# Tuning a nanobody against a DUF2294 family protein

The target is a DUF2294 family protein from an Actinomycetes bacterium.

Target sequence: MTSEFEIAPDPHAGRAQCISEDMAELYREQFGRTPGTTTTFFPSEDHVLVVLEDSMVPAERRAVQLGNARGVREARLAAQQACAEQFCGIVVAATGREVRAFTSAHDVQADVATEAFVLHPV

Starting nanobody (both chains are numbered sequentially): QVQLVESGGGLVRTGGSLRLSCAASGSISRDNRRKWYRQAPGLQREWIATIYDGGVTLYASSVEGRFTGSRENEETVYLYLNNLEPEDTAVYYCEVRDYETAESYWGQGTQVTVSS

This is the structural model for those sequences.
């Protein structure tokens, strides 16, 4: 620990860190590797956004290079949606709030995935 | 501050069962998640289960179907280890991270040894 620790922390930092860790673990179990980075943001008190980078396995990268980006993207989206209850469960547990809407996306060229959550208003 | 104590480890034969417990005390949020990890000699620490407040539990694929997590109360969670195999031999650790403070606390670990 240093005497110059940091600028005042984000009030959501603990929840964001817990969500990121749990999302990364779920990604490893569901997709076969831990993302290179996983970052969680609270853009507002009713929204959660998780960005996961470098989560594709070599076979997927090769398929994209060979011209099957559409097939890889469709398979990823299907798998992300199949895990919806687990993704939402992570957010519900961390926030104490129910999820009103959940969306997933993956840019397979850049290897960036998103999991986005809109919470029920309190 | 926060103290975690794991217990319930021991020596069992292949196919046996154990119940591990993780008891937390001190100033921590009552609504917290508990995570179980294990570490075999010479290997990296491996996440195996997360027990959320409210009963939702996530498992690593290596233990799903054999291990079951449950919460007894705000202080204590259990991890039931069933159908144990020699590759389950490890020190098992419990971790809590306070959602409010982002501080992470670990127990000392409990040894599980599975003999052939």

Every structure and binding effect here is a computational prediction, with no experimental measurement behind it.

## 1. What do R97N and A102K do?

In the nanobody's CDR3 loop, R97 forms a salt bridge with target E21 and lies against Q17 and C18. A102 grazes target G14 and Q17.

Result: Predicted affinity decreases sharply, and no reliable binding pose emerges. Neutral asparagine cannot form that salt bridge, though either replacement could be responsible.

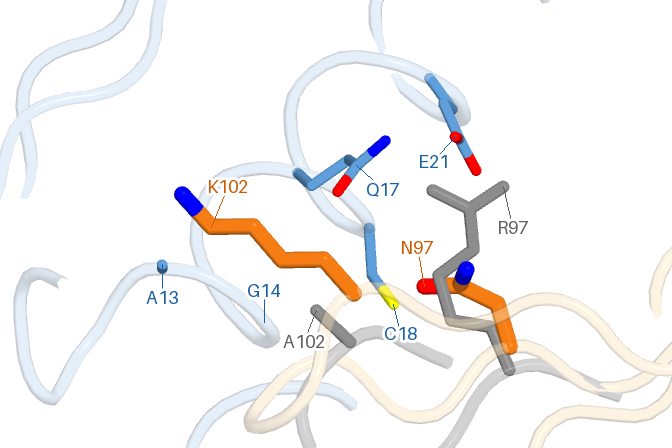
R97N and A102K near target Q17, C18 and E21, overlaid on the earlier pose, with old side chains gray, new ones orange and target residues blue. In every panel, a dashed line is a polar contact in that particular model; only those that persist from model to model count as bonds in the text.

## 2. How do L58Y and Y99R fare?

L58, in CDR2, rests on target Q86 and I90. Y99, in CDR3, makes a backbone hydrogen bond with target R15 and contacts R15, C18, A93 and A94.

Result: The candidate is far inferior by the score. Its placement is too uncertain to show which replacement is at fault.

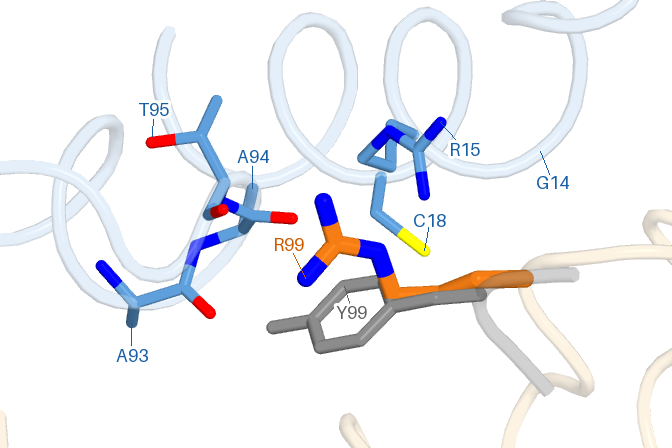
Y99R near target R15, C18 and A93, overlaid on the earlier pose.

## 3. What about L58F with Y99P?

These replacements alter the same contacts: L58 with target I90 and Q86, and Y99 around target R15.

Result: This pair is expected to reduce affinity greatly, and yields no dependable pose. Proline lacks a backbone NH and may disrupt the bond to R15, while phenylalanine may fit poorly at 58.

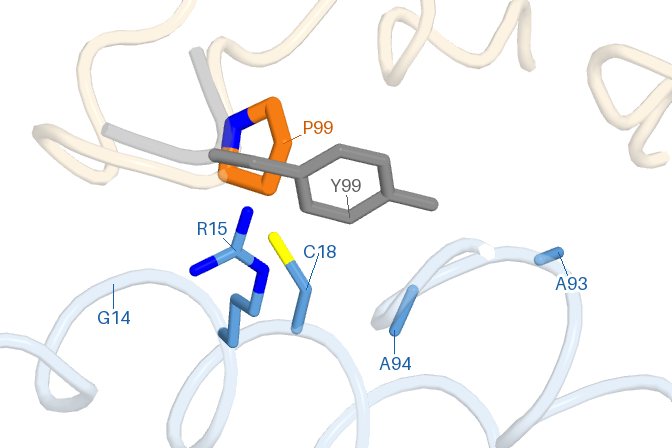
Y99P beside target R15, C18 and A94.

## 4. What follows from Y52R and A102S?

Y52, in CDR2, hydrogen-bonds to target D22 and leans on D22, I90 and A93. A102 is peripheral.

Result: The candidate underperforms badly in silico, without a convincing pose. Arginine could complement D22, but may replace the ring's nonpolar contacts poorly.

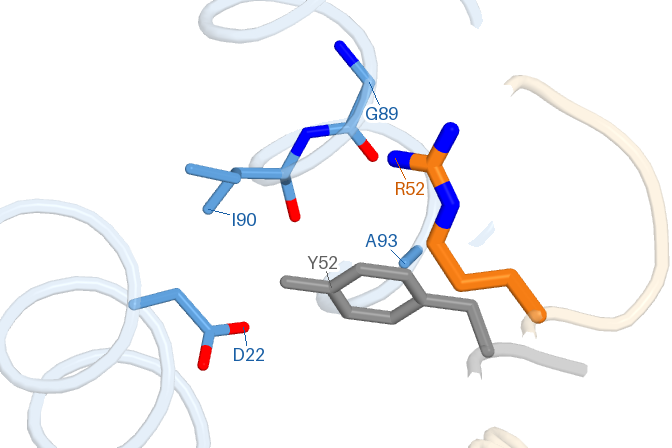
Y52R near target D22, I90 and A93.

## 5. What happens with N32F and V56L?

Neither N32 in CDR1 nor V56 in CDR2 touches the target consistently.

Result: Predicted affinity increases substantially, and this becomes the working design. The longer L56 reaches target G89, where the absence of a side chain leaves helix surface that a nonpolar group can cover. F32 has no stable contact in this model, and the two contributions cannot be separated.

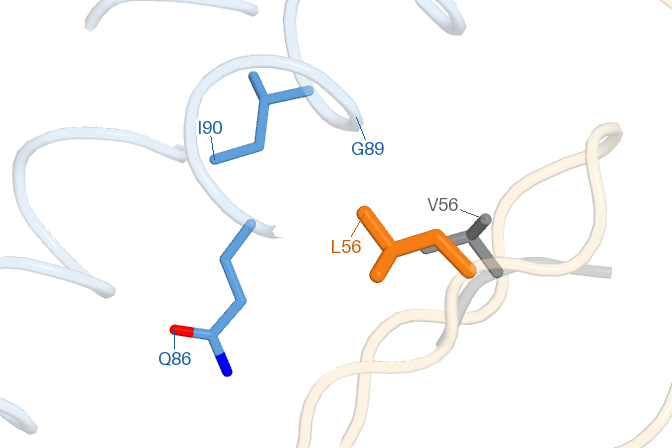
V56L near target Q86, G89 and I90.

## 6. How does Y52P pair with L56F?

Y52 currently engages target D22 and A93, while L56 covers target G89.

Result: The candidate is far inferior by the score and cannot be placed reliably. Proline removes the hydroxyl that bonds to D22 and may distort CDR2, obscuring any effect of F56.

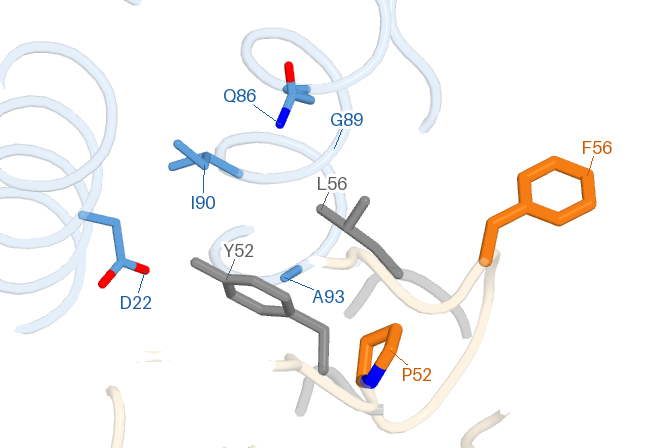
Y52P and L56F near target D22, G89 and A93.

## 7. What do L58W and T101S change?

L58 sits against target Q86 and I90, and T101 in CDR3 just brushes target G14.

Result: Predicted affinity falls steeply. W58 contacts target L26 and Q86 but leaves I90, and S101 has no steady contact. R33 also stops packing against target C18, and Y99 against R15, suggesting that the bulky ring shifts the nanobody.

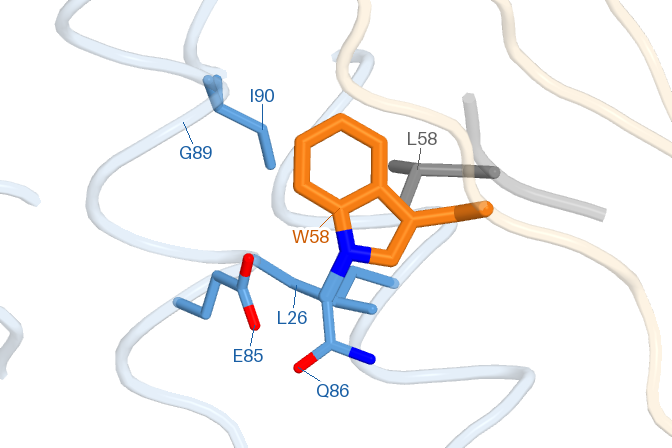
L58W near target L26, Q86 and I90.

## 8. What comes of R33S and D53N?

R33, in CDR1, forms salt bridges with target E21 and D22, lies along C18 and D22, and hydrogen-bonds to C18's backbone. D53, in CDR2, has no regular partner.

Result: The candidate underperforms in silico. Neither new residue holds a contact, so losing arginine's reach and charge is the likely cost.

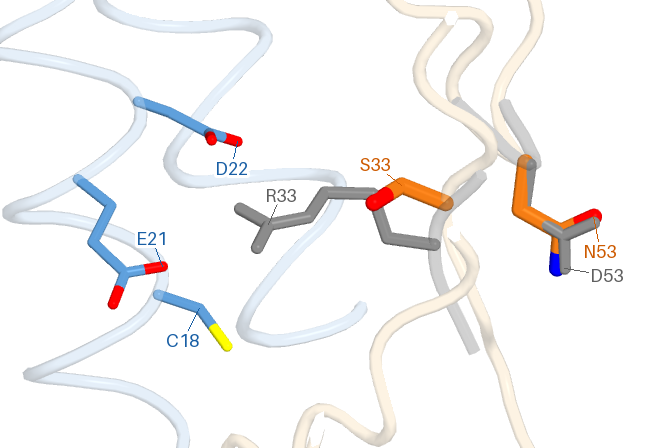
R33S and D53N, with target C18, E21 and D22.

## 9. How do L58I and Y99R behave together?

L58 touches target Q86 and I90, while Y99 spans target R15, C18, A93 and A94.

Result: Predicted affinity is essentially unchanged, and the working design stays. I58 retains both contacts. R99 keeps the backbone bond to R15, touches A94 and bonds to A93's backbone, perhaps offsetting its proximity to the positive R15 and R33's lost packing on C18. Arginine can therefore fit at 99, casting suspicion on L58Y in candidate 2.

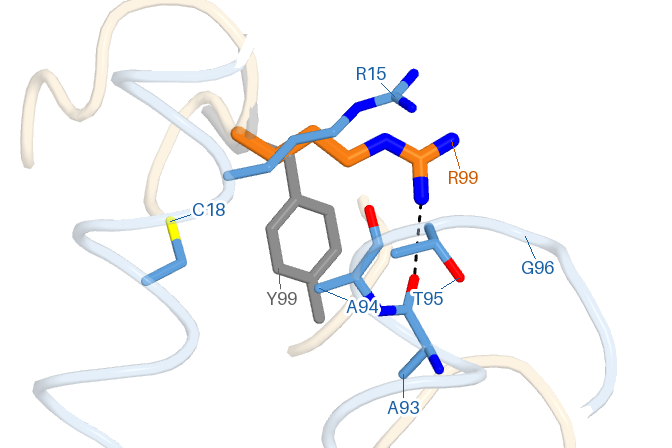
Y99R near target R15, A93 and A94.

## 10. What is the effect of K35R and Y52E?

K35, in CDR1, forms salt bridges with target D22 and E25. Y52 bonds to the same D22.

Result: A large reduction in affinity is expected, with no trustworthy pose. Glutamate at 52 probably repels D22, although the bulkier R35 may contribute.

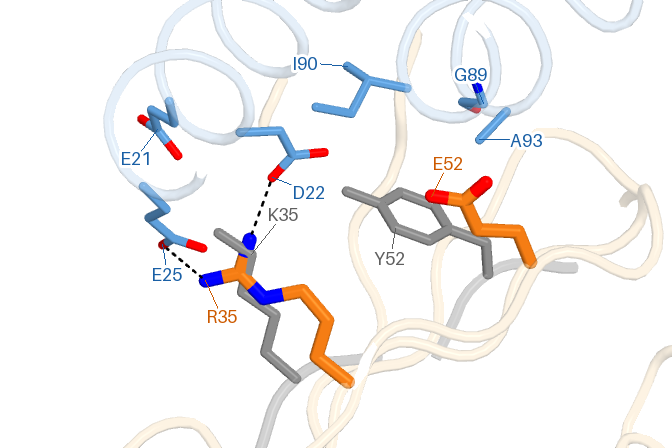
Y52E and K35R near target E21, D22 and E25.

## 11. Where do R33Q and L58M lead?

R33 pairs with target E21 and D22, and L58 contacts target Q86 and I90.

Result: The candidate is inferior by the score. Q33 hydrogen-bonds to D22 but forms no salt bridges, a plausible cause. M58 keeps I90 while exchanging Q86 for target L26.

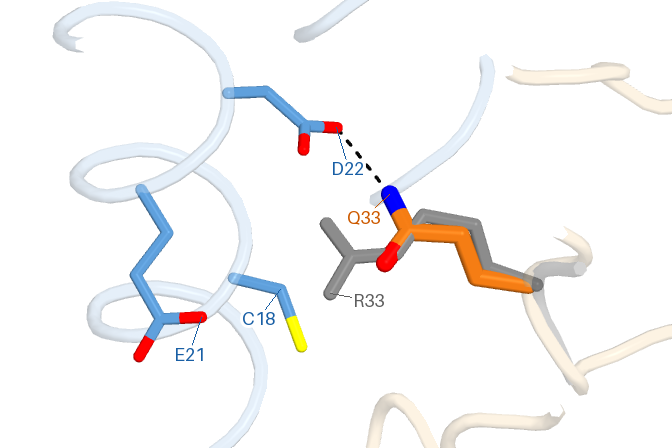
R33Q beside target C18, E21 and D22.

## 12. What happens with L56V and T101G?

L56 covers target G89, and T101 lightly touches target G14.

Result: Predicted affinity decreases greatly. V56 still reaches G89 and G101 loses only a marginal contact, so the contacts leave the size of this drop unexplained.

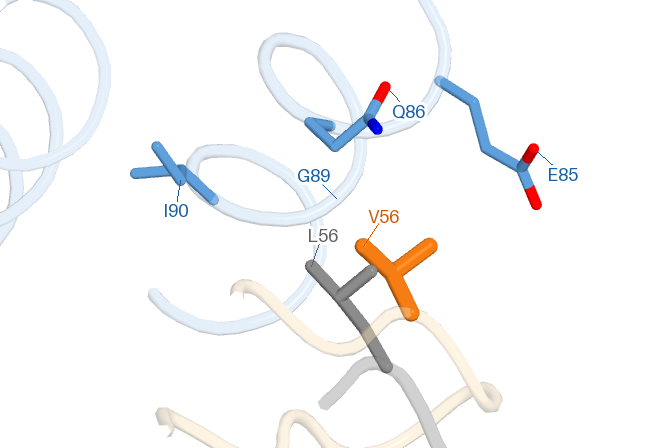
L56V near target Q86, G89 and I90.

## 13. How do Y52W and Y99H compare with the tyrosines?

Y52 engages target D22 and A93, and Y99 lies across target R15, C18, A93 and A94.

Result: The candidate underperforms by a wide margin in silico. W52 keeps its partners and adds target I90. H99 keeps the backbone bond but no longer packs against R15 or A93. R33 loses packing on C18 and D22, and L56 and L58 shift their contacts, suggesting an unsettled fit.

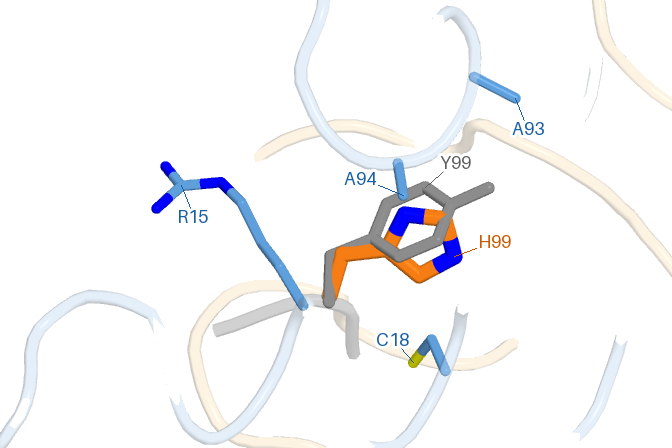
Y99H near target R15, C18 and A94.

## 14. What do R33Q and Y99F produce?

R33 reaches target E21 and D22, while Y99 bonds to and rests against target R15.

Result: The pair is expected to reduce affinity. Q33 again offers only a hydrogen bond to D22. F99 keeps its contacts except the packing on R15, so R33's missing charge is the likelier cause.

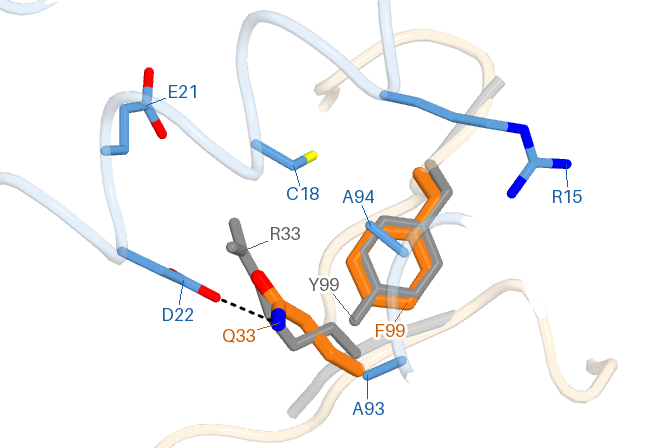
Y99F and R33Q near target R15, C18, E21 and D22.

## 15. What about G54I with Y99R?

G54, in CDR2, has no lasting target contact. Y99 occupies the surface around target R15, C18, A93 and A94.

Result: The candidate outperforms in silico and becomes the working design. I54 covers target G89, V92 and A93, a nonpolar patch suited to isoleucine. R99 keeps its backbone bond and packing with R15 and bonds to the backbones of A93 and A94, whose helix-end carbonyls likely welcome a positive group. Framework W47 gains a hydrogen bond to target E25, and R97 gains packing on Q17 and E21. Candidate 9 carried Y99R without a gain, which hints at I54 but does not isolate it.

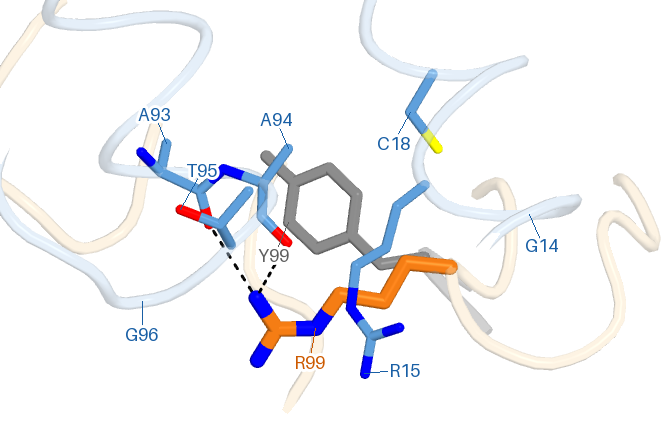
Y99R near target R15, A93 and A94.

## 16. What do S29D and R34M do?

S29 and R34, both in CDR1, lack consistent target contacts.

Result: Predicted affinity drops sharply. Neither new residue engages the target, but nanobody E95 now approaches the like-charged target E21. The replacements may reshape the loop or make the nanobody too negative for this acidic surface.

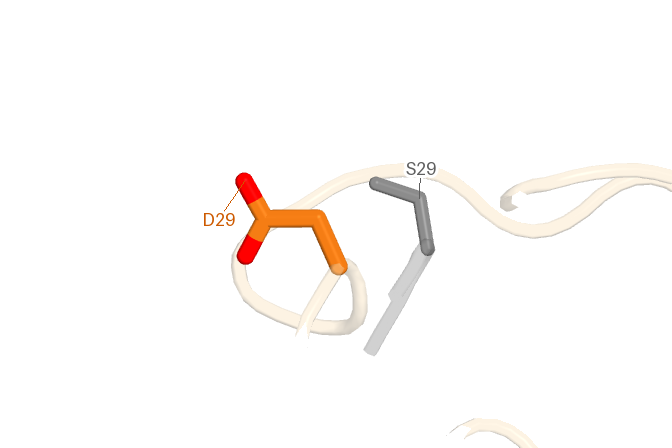
S29D, with the old binder overlaid on the new pose and no target residue close enough to draw.

## 17. How do L58I and R99T fare?

L58 contacts target Q86 and I90, and R99 bonds to the backbones of target R15, A93 and A94.

Result: The candidate is comparable by the score, and the working design is retained. I58 keeps only I90, while T99 makes backbone bonds with target G14 and R15. Nanobody R30 picks up A93's backbone, possibly compensating as E100 loses its salt bridge to R15 and R97 its packing on E21.

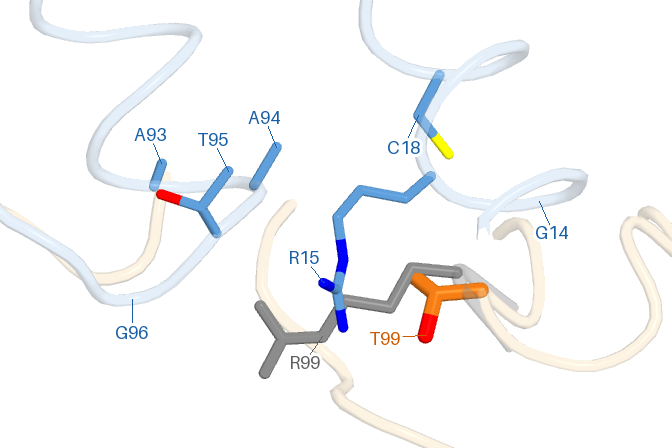
R99T near target G14, R15 and A93.

## 18. What follows from T50S and Y52R?

T50, in CDR2, skims target E25. Y52 bonds to target D22 and touches A93.

Result: The candidate is far inferior by the score. S50 changes little, but R52 contacts target I90 in place of D22 and A93. F32 loses the packing it has by now acquired on target C18, A93 and A94. New contacts from D31 to target R15, and from R99 to C18 and A94, apparently cannot compensate.

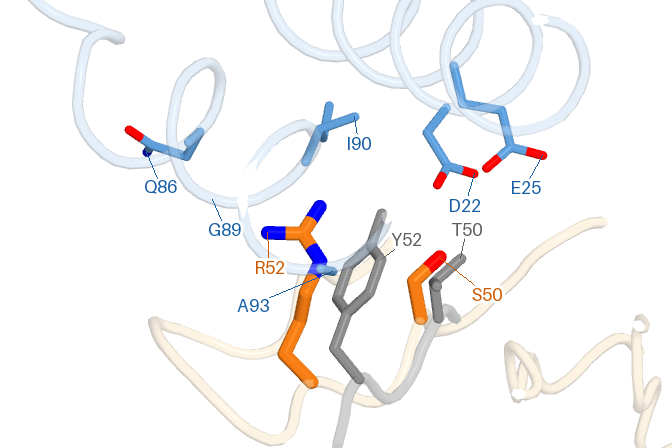
Y52R and T50S near target D22, E25 and I90.

## The best design

Candidate 15 is the best overall. It carries N32F, G54I, V56L and Y99R, has a confidently modelled interface and is far superior to the start by the score.

Final sequence: QVQLVESGGGLVRTGGSLRLSCAASGSISRDFRRKWYRQAPGLQREWIATIYDIGLTLYASSVEGRFTGSRENEETVYLYLNNLEPEDTAVYYCEVRDRETAESYWGQGTQVTVSS

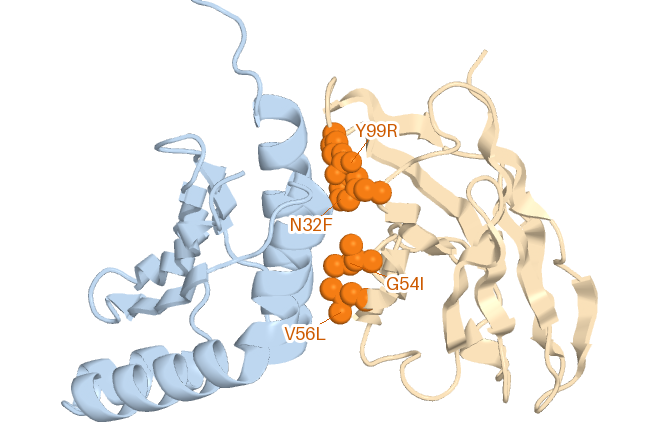
The final complex, with the target pale blue, the nanobody pale orange and side chains that differ from the start as orange spheres.

## What this target wants

The predictions favor positive side chains facing the target's acidic helix: nanobody R33, K35 and R97 against E21, D22 and E25. Framework W47 and S61 extend the interface to target E25 and E29, and E100 pairs with target R15.

They also favor nonpolar coverage, with F32 on target C18, A93 and A94, I54 on G89, V92 and A93, L56 on G89, and leucine or isoleucine at 58 on I90. Tyrosine at 52 links the two surfaces by bonding to D22 while touching A93. Position 99 accepts tyrosine, arginine or threonine, each preserving the backbone bond to target R15.

The patterns to avoid are losing charge at 33 or 97, replacing Y52, aromatic rings at 58, proline at 99 and making CDR1 more acidic. Every replacement was tried in a pair, so warnings about individual positions remain inferences.